# Nanobody design against a DUF952 domain-containing protein

The surface covered by the binder was a patch of loops, helices and strands on a DUF952 domain-containing protein from Oscillatoriales. It mixed acidic side chains with aromatic rings and small polar residues. All structures and binding effects described here were predicted by computation, and none was measured in a laboratory.

Target sequence: MKAIPDIAFRLLQQALIKNFPKPSMEYIYHLASPAWFQAQKINSEYLPEQFSEDGFIHCCYPNQLLGVLSRYFQNTEHLMLLVIDRDKVSCDVVDENTHGGTELFPHIYGALPLAAVLRTYPLTRNEKGIFDLPE

Starting nanobody sequence: QVQLVETGGGLVQAGGSLRLSCATSGFDFSGYRMGWYRQAPGKERELVASIASTGYTYYADSVKGRFTISRDNAKNTISLEMNSLKPDDTAVYYCNIIRPWGSTDRNWGQGTQVTVSS

Backbone model:
């Protein structure tokens, strides 16, 4: 029994992925200066440069990312996207709005343990000037 | 349109107390996180404390346990109760809105001078 044909195997794998629920995973995103984040990696914890002015770490949910990029990072060429496991953050994470609207964003009220950072993605703009986002 | 007026500063001996007040107008105060900042001569302005619309508070390590921030949404004010003051607390104190993702309202009030003598 050598193999299911390659195309049938790929179609079966796609059907299984489509029909299986994705694992439930609660993550939140933070947009960091790449140089600043790199400088902090030896300390086991991360605080963004703006923490001394803001008092918390600005985060968003995945479905908020495009809006945050277009609204607040129009003049930024390089960012590092941090994918954070909310369950591994040791300090309070509070969903709130700080701009007088109704959309809530997760805010981390303290240092971010690097162990809570699941992945990092360098974000660069494509030829249209739009950040290429991870899948 | 946003107006921020700080009061309550003064000269006080080390170990003393002061209460600062910030009167605000020109925005929907109850929807915003508010902060107290300070700037000592030759230093950058730093966040001292902040308070969310829900009442959740943050304090810089240098003031934790000595300072208490509060808000009164009916009066559109925030306050900073400062106890056990040290000479290192000497600064001009300012209030302001905390903006999302570091976007800033660049309009600062006059501030209120706090001077702590030993």
């Amino acid at each position: 029994m050598k193999a299911i044909p390659d195309i049938a195997f790929r179609l079966l794998q796609q059907a299984l992925i489509k029909n299986f629920p994705k694992p439930s995973m609660e993550y939140i995103y933070h947009l960091a200066s790449p140089a600043w984040f790199q400088a902090q990696k030896i300390n086991s914890e991360y605080l963004p440069e703006q923490f001394s002015e803001d008092g918390f770490i600005h985060c968003c949910y995945p479905n908020q990312l495009l809006g945050v990029l277009s609204r607040y990072f129009q003049n930024t060429e390089h960012l590092m996207l941090l994918v954070i496991d909310r369950d591994k953050v040791s300090c309070d994470v509070v969903d709130e709005n700080t701009h007088g609207g109704t959309e809530l964003f997760p805010h981390i009220y303290g240092a971010l343990p690097l162990a809570a950072v699941l992945r990092t993605y360098p974000l660069t703009r494509n030829e249209k000037g739009i950040f290429d986002l991870p899948e | 349109q946003v107006q921020l007026v700080e009061t309550g500063g003064g000269l006080v001996q080390a170990g003393g107390s002061l209460r600062l007040s910030c009167a605000t107008s020109g925005f929907d105060f109850s929807g915003y996180r508010m902060g107290w900042y300070r700037q000592a001569p030759g230093k950058e302005r730093e966040l001292v404390a902040s308070i969310a619309s829900t009442g959740y508070t943050y304090y810089a390590d240098s003031v934790k346990g000595r300072f208490t921030i509060s808000r009164d949404n009916a009066k559109n004010t925030i306050s900073l109760e400062m106890n056990s003051l040290k000479p290192d607390d000497t600064a001009v104190y300012y209030c302001n809105i905390i903006r999302p993702w570091g976007s800033t309202d660049r309009n600062w009030g006059q501030g209120t001078q706090v001077t702590v003598s030993s």

Residues are numbered sequentially along each chain, without an antibody numbering scheme. Each step made one replacement in the parent, meaning the best design up to that point, and was compared with it. The first parent was the starting nanobody, which could not be placed reliably on the target.

## 1. A to K at position 52

Replacing A with K at position 52, in CDR2, lowered predicted affinity. A methyl group gave way to a long, positively charged chain, but neither version settled into a credible binding arrangement, so no contact could explain the drop. The parent kept A52.

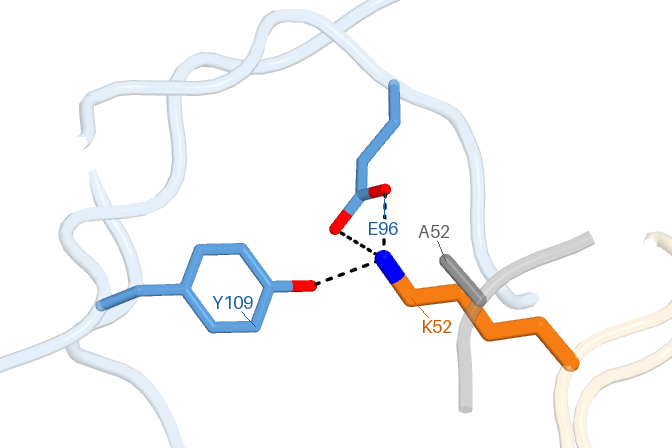
A to K at position 52 is shown with target E96 and Y109, with the old side chain gray, the new one orange and target residues blue, as in all the close-ups. These views use one predicted model apiece and draw its polar contacts as dashes; only those that persist from model to model count as bonds in the text.

## 2. I to H at position 98

Predicted affinity fell with I to H at position 98, in CDR3. The replacement exchanged a branched hydrocarbon for a polar ring. The binder's placement stayed uncertain, leaving the cause unknown, and I98 was retained.

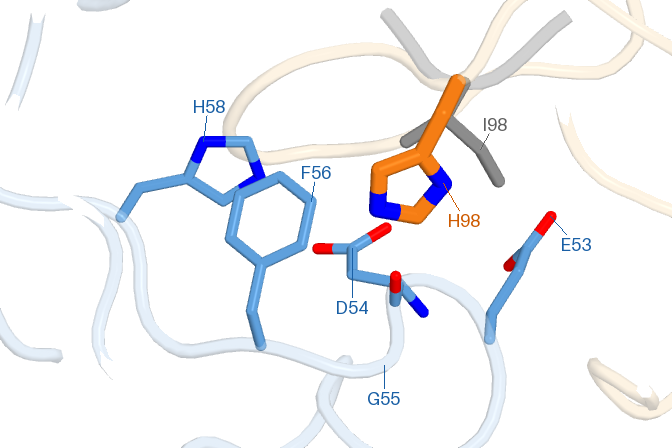
I to H at position 98 is shown with target E53, D54, G55, F56 and H58.

## 3. R to E at position 99

With R to E at position 99, also in CDR3, predicted affinity fell. Reversing a positive charge could be unfavorable near an acidic surface, but there was no dependable model of the complex against which to check that idea. R99 stayed.

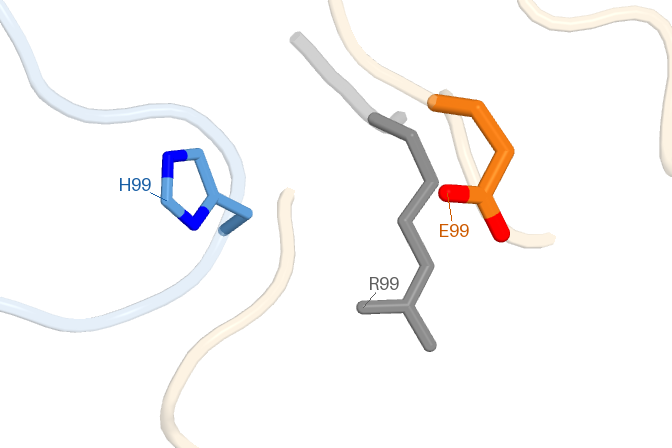
R to E at position 99 is shown with target H99.

## 4. G to N at position 31

The replacement of G with N at position 31, in CDR1, brought a fall in predicted affinity. Asparagine adds an amide and restricts the backbone more than glycine does. With the binding mode still unresolved, neither effect could be tied to the result, and the starting sequence remained the parent.

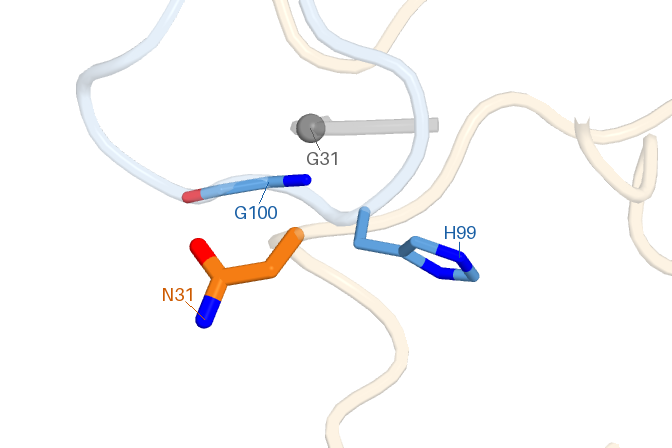
G to N at position 31 is shown with target H99 and G100.

## 5. R to K at position 33

Changing R to K at position 33, in CDR1, raised predicted affinity. The binder now took up a well-defined position. Its K33 lay against target F56, E96 and T98, formed a salt bridge with E96 and donated a hydrogen bond to Y109. Its backbone also hydrogen-bonded to the backbone of target T98.

Both side chains are positive, so the gain probably reflected size or shape, with lysine's smaller tip easier to accommodate than arginine's broad guanidinium group. The K33 design became the parent.

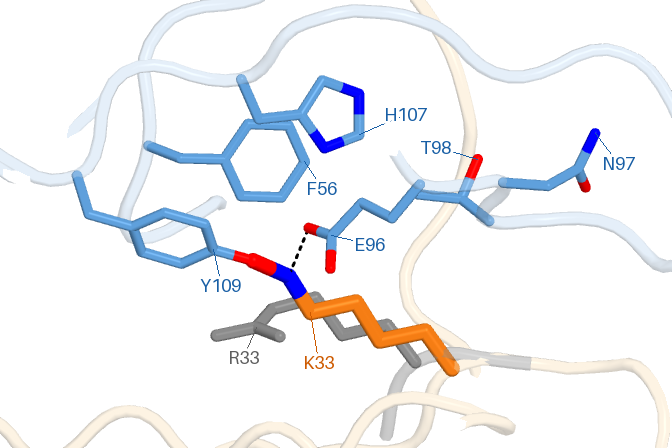
R to K at position 33 is shown with target F56, E96, N97, T98, H107 and Y109.

## 6. Y to P at position 58

Y to P at position 58, in CDR2, left predicted affinity about level. The tyrosine had rested against target G55 and Y109, whereas proline kept only the contact with Y109. Elsewhere, binder W101 picked up a contact with target C60. The aromatic ring at 58 therefore seemed dispensable in this parent, but removing it brought no advantage, and Y58 stayed.

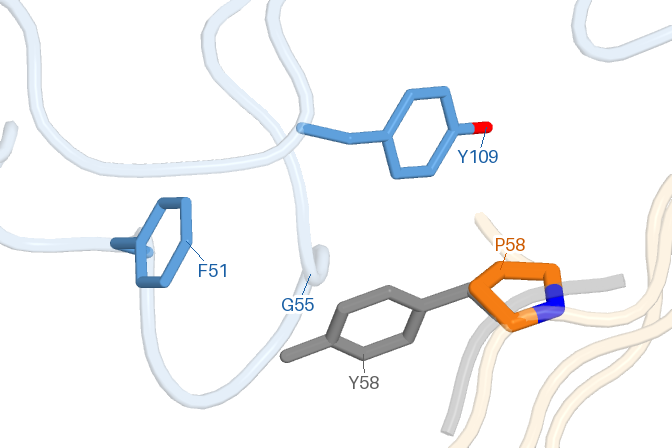
Y to P at position 58 is shown with target F51, G55 and Y109.

## 7. R to K at position 106

Predicted affinity hardly moved after R to K at position 106, in CDR3. The arginine had formed a salt bridge with target E53, while the shorter lysine made no lasting contact. Binder W101 gained a backbone hydrogen bond to target H58. Either the salt bridge contributed little or the new bond made up for it. The parent kept R106.

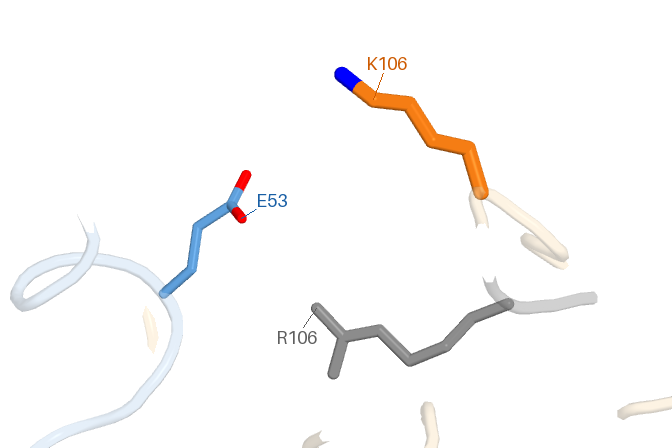
R to K at position 106 is shown with target E53.

## 8. Y to W at position 56

Replacing Y with W at position 56, in CDR2, caused predicted affinity to fall. The tyrosine had hydrogen-bonded to target D92 while lying against V94 and Y109. Tryptophan touched all of these residues but lost the hydrogen bond. A larger ring apparently could not substitute for a hydroxyl placed within reach of the carboxylate, and Y56 was retained.

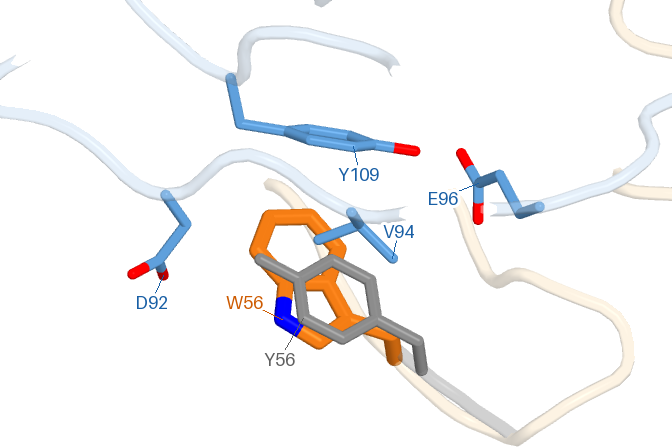
Y to W at position 56 is shown with target D92, V94, E96 and Y109.

## 9. Y to D at position 56

Predicted affinity fell sharply with Y to D at position 56, and the binder could no longer be located with confidence. Aspartate lacked the ring that had covered target V94 and Y109. It would also have put a negative charge near target D92, where tyrosine had offered a hydrogen bond. Both changes plausibly contributed, and the replacement was discarded.

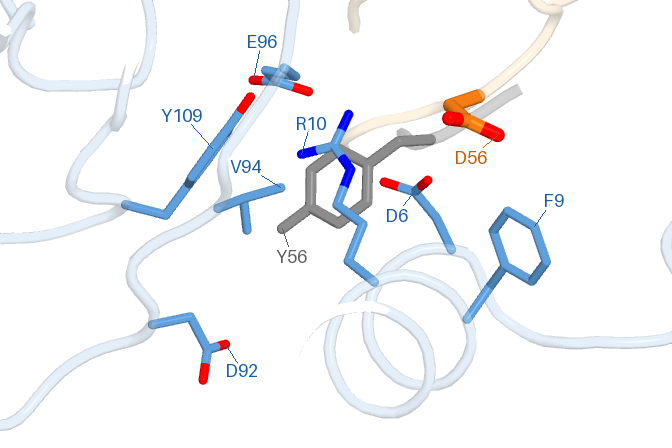
Y to D at position 56 is shown with target D6, F9, R10, D92, V94, E96 and Y109.

## 10. Y to V at position 56

V in place of Y at position 56 produced a steep fall in predicted affinity. The model again lost its defined binding mode, and since valine is neutral, charge repulsion was not needed for that to happen. Taken together, the replacements here suggested that an aromatic ring against target V94 and Y109 mattered most, with the hydrogen bond to D92 adding a further benefit. Y56 remained in the parent.

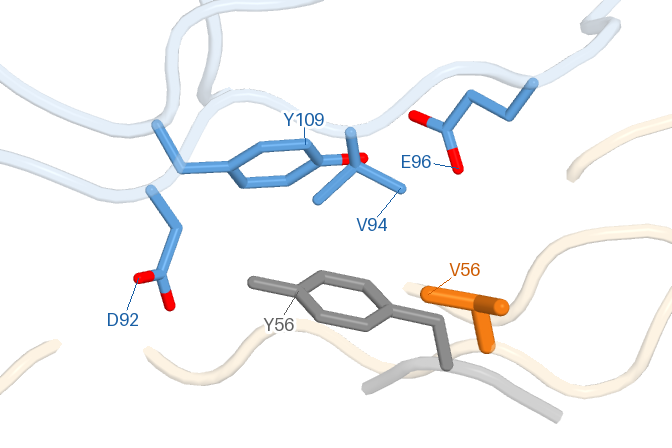
Y to V at position 56 is shown with target D92, V94, E96 and Y109.

## 11. W to L at position 101

With W to L at position 101, in CDR3, predicted affinity rose. Tryptophan had reached target L31, H58, C59, V68, Y72 and F73, while leucine touched only H58, Y72 and F73. Binder K33 also came to rest against target Y109, and binder P100 lost its contact with Y72.

The narrower set of contacts did not itself explain the gain. One possibility was that leucine supplied enough nonpolar surface for the aromatic cluster while letting the loop sit more comfortably. L101 was carried forward alongside K33.

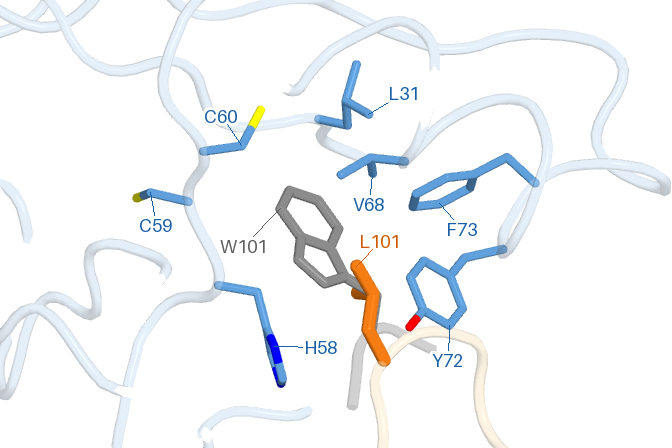
W to L at position 101 is shown with target L31, H58, C59, C60, V68, Y72 and F73.

## 12. K to T at position 33

The replacement of K with T at position 33 gave a large rise in predicted affinity. Threonine kept the contact and the backbone hydrogen bond with target T98. It gave up lysine's salt bridge with E96, its hydrogen bond to Y109 and its packing with F56 and Y109. Elsewhere, binder Y56 settled against target D92 and binder I98 against target H99, while binder R99 lost a salt bridge with target E53.

A short side chain may have let the neighboring loops fit the target better, outweighing the lost charged interactions. The design with T33 and L101 became the parent.

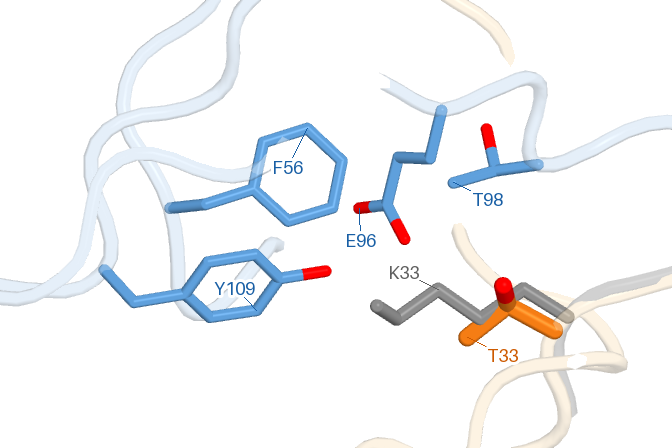
K to T at position 33 is shown with target F56, E96, T98 and Y109.

## 13. R to E at position 99

R to E at position 99, now made in the parent carrying T33 and L101, sent predicted affinity sharply down. The arginine had lain along target Q50 and E53 and formed a salt bridge with D54. Glutamate only grazed target D54, H58 and H99. Binder L47 and I98 gained contacts with D54, but I98 lost its packing with target H99.

The likely cause was the exchange of an attractive charge for a repulsive one beside the target's acidic E53 and D54. The direction agreed with step 3, and R99 was kept.

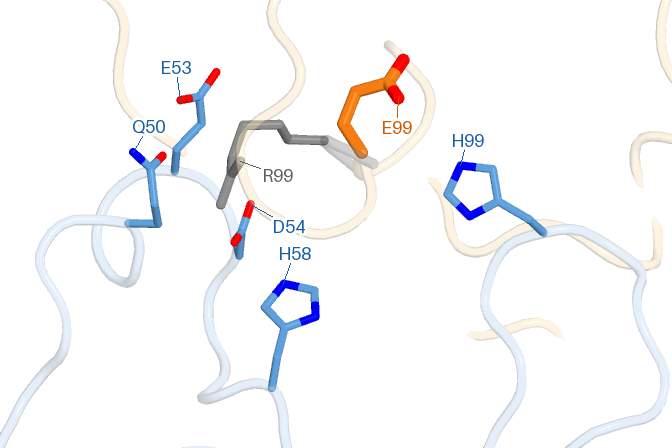
R to E at position 99 is shown with target Q50, E53, D54, H58 and H99.

## 14. L to N at position 101

Predicted affinity fell when L was replaced with N at position 101. Asparagine stayed in touch with target H58 and Y72 but lost F73. It is close to leucine in size, yet its polar amide is a poorer partner for a phenyl ring. Together with the tryptophan comparison, this suggested a preference for a nonpolar side chain of moderate size. L101 stayed.

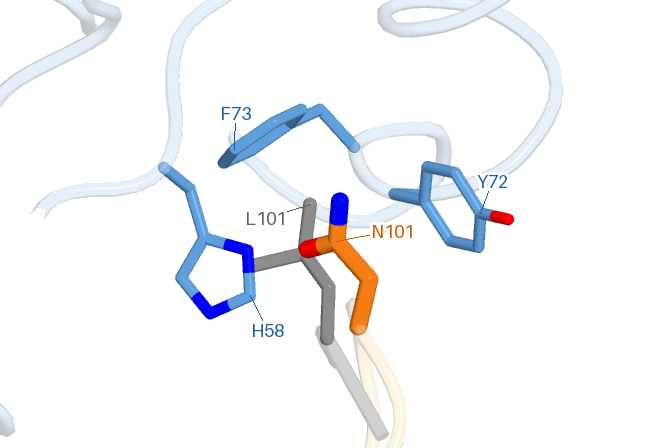
L to N at position 101 is shown with target H58, Y72 and F73.

## 15. I to L at position 98

Exchanging I for L at position 98 made little difference to predicted affinity. Both isomers lay against target F56 and kept a backbone hydrogen bond to target H99, although leucine touched T98 in place of packing with H99. In the binder's framework, Y37 lost its hydrogen bond to the backbone of target E53. The site appeared to accept either branching pattern, and the parent kept I98.

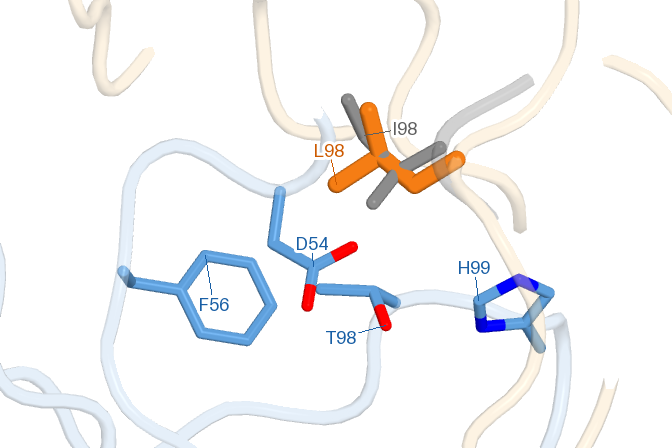
I to L at position 98 is shown with target D54, F56, T98 and H99.

## 16. D to E at position 105

D to E at position 105, in CDR3, left predicted affinity essentially unchanged. Neither side chain made a persistent contact with the target, so lengthening the acid by a methylene had little to act on. D105 was retained.

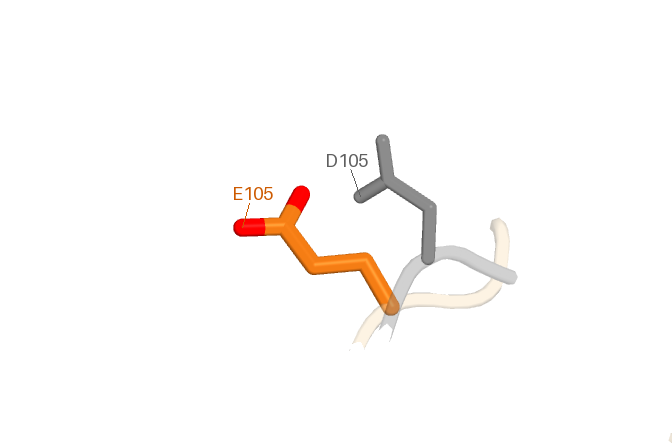
D to E at position 105 is shown, with no target residue close enough to be drawn.

## 17. P to N at position 100

After P to N at position 100, in CDR3, predicted affinity held roughly steady. Both residues rested against target H99, but the surrounding contacts shifted. Binder L47 and I98 reached target D54, and binder I97 reached target H99. Meanwhile, binder I98 lost its packing with target F56 and H99, and binder Y37 lost its hydrogen bond to the E53 backbone. These changes may have offset one another, and proline's rigidity did not appear essential. P100 stayed.

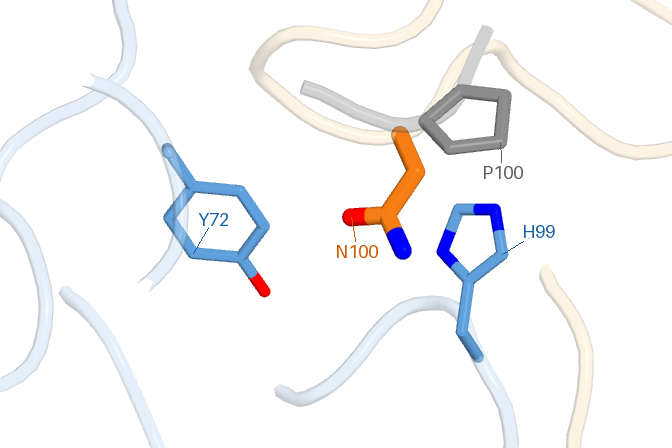
P to N at position 100 is shown with target Y72 and H99.

## 18. T to R at position 33

Replacing T with R at position 33, which restored the starting residue, made predicted affinity fall steeply. Arginine formed a salt bridge with target E96, hydrogen-bonded to Y109 and lay against T98 and Y109. Binder R99 also regained its salt bridge with target E53. However, the backbone hydrogen bond from position 33 to target T98 disappeared, as did both the packing and the backbone hydrogen bond between binder I98 and target H99.

The order of T over K over R suggested that bulk here disturbed the fit along the target's T98 and H99 loop. T33 was kept.

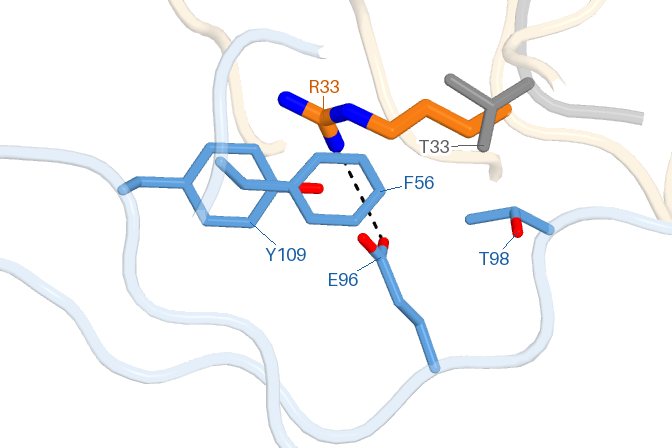
T to R at position 33 is shown with target F56, E96, T98 and Y109.

## The best design and what the predictions favored

The best design came from step 12. It differed from the start by R to T at position 33 and W to L at position 101, with far higher predicted affinity and a confidently modelled interface.

Its sequence: QVQLVETGGGLVQAGGSLRLSCATSGFDFSGYTMGWYRQAPGKERELVASIASTGYTYYADSVKGRFTISRDNAKNTISLEMNSLKPDDTAVYYCNIIRPLGSTDRNWGQGTQVTVSS

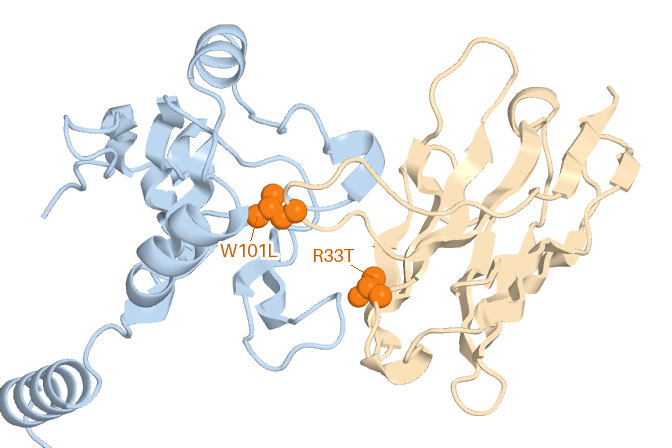
The whole final complex is shown with the target pale blue, the binder pale orange and the side chains that differ from the start as orange spheres.

The predictions favored a close backbone fit along the target loop from T98 to G100. Binder T33 hydrogen-bonded to target T98, binder I98 to target H99 and binder G31 to target G100, with binder Y32 and P100 resting against the same loop. On another part of the site, framework residues Y37 and L47 bonded to the backbone of target E53 and S52, respectively, though neither was varied.

Binder positions 58, 100, 105 and 106 each tolerated the one replacement tried, and position 98 accepted either I or L beside target F56. K at 52, N at 31 and H at 98 lowered predicted affinity, but only in a parent whose placement was uncertain, so they offered weaker guidance.

The clearest predicted preferences were for a short side chain such as threonine at binder position 33, and for tyrosine at 56, covering target V94 and Y109 while hydrogen-bonding to D92. They extended to arginine at 99, paired with target D54, and a medium-sized hydrophobic residue such as leucine at 101, against target H58, Y72 and F73. The predictions argued against small residues at 56, a negative charge at 99, a polar or very bulky residue at 101, and long basic side chains at 33, even when these formed a salt bridge with target E96.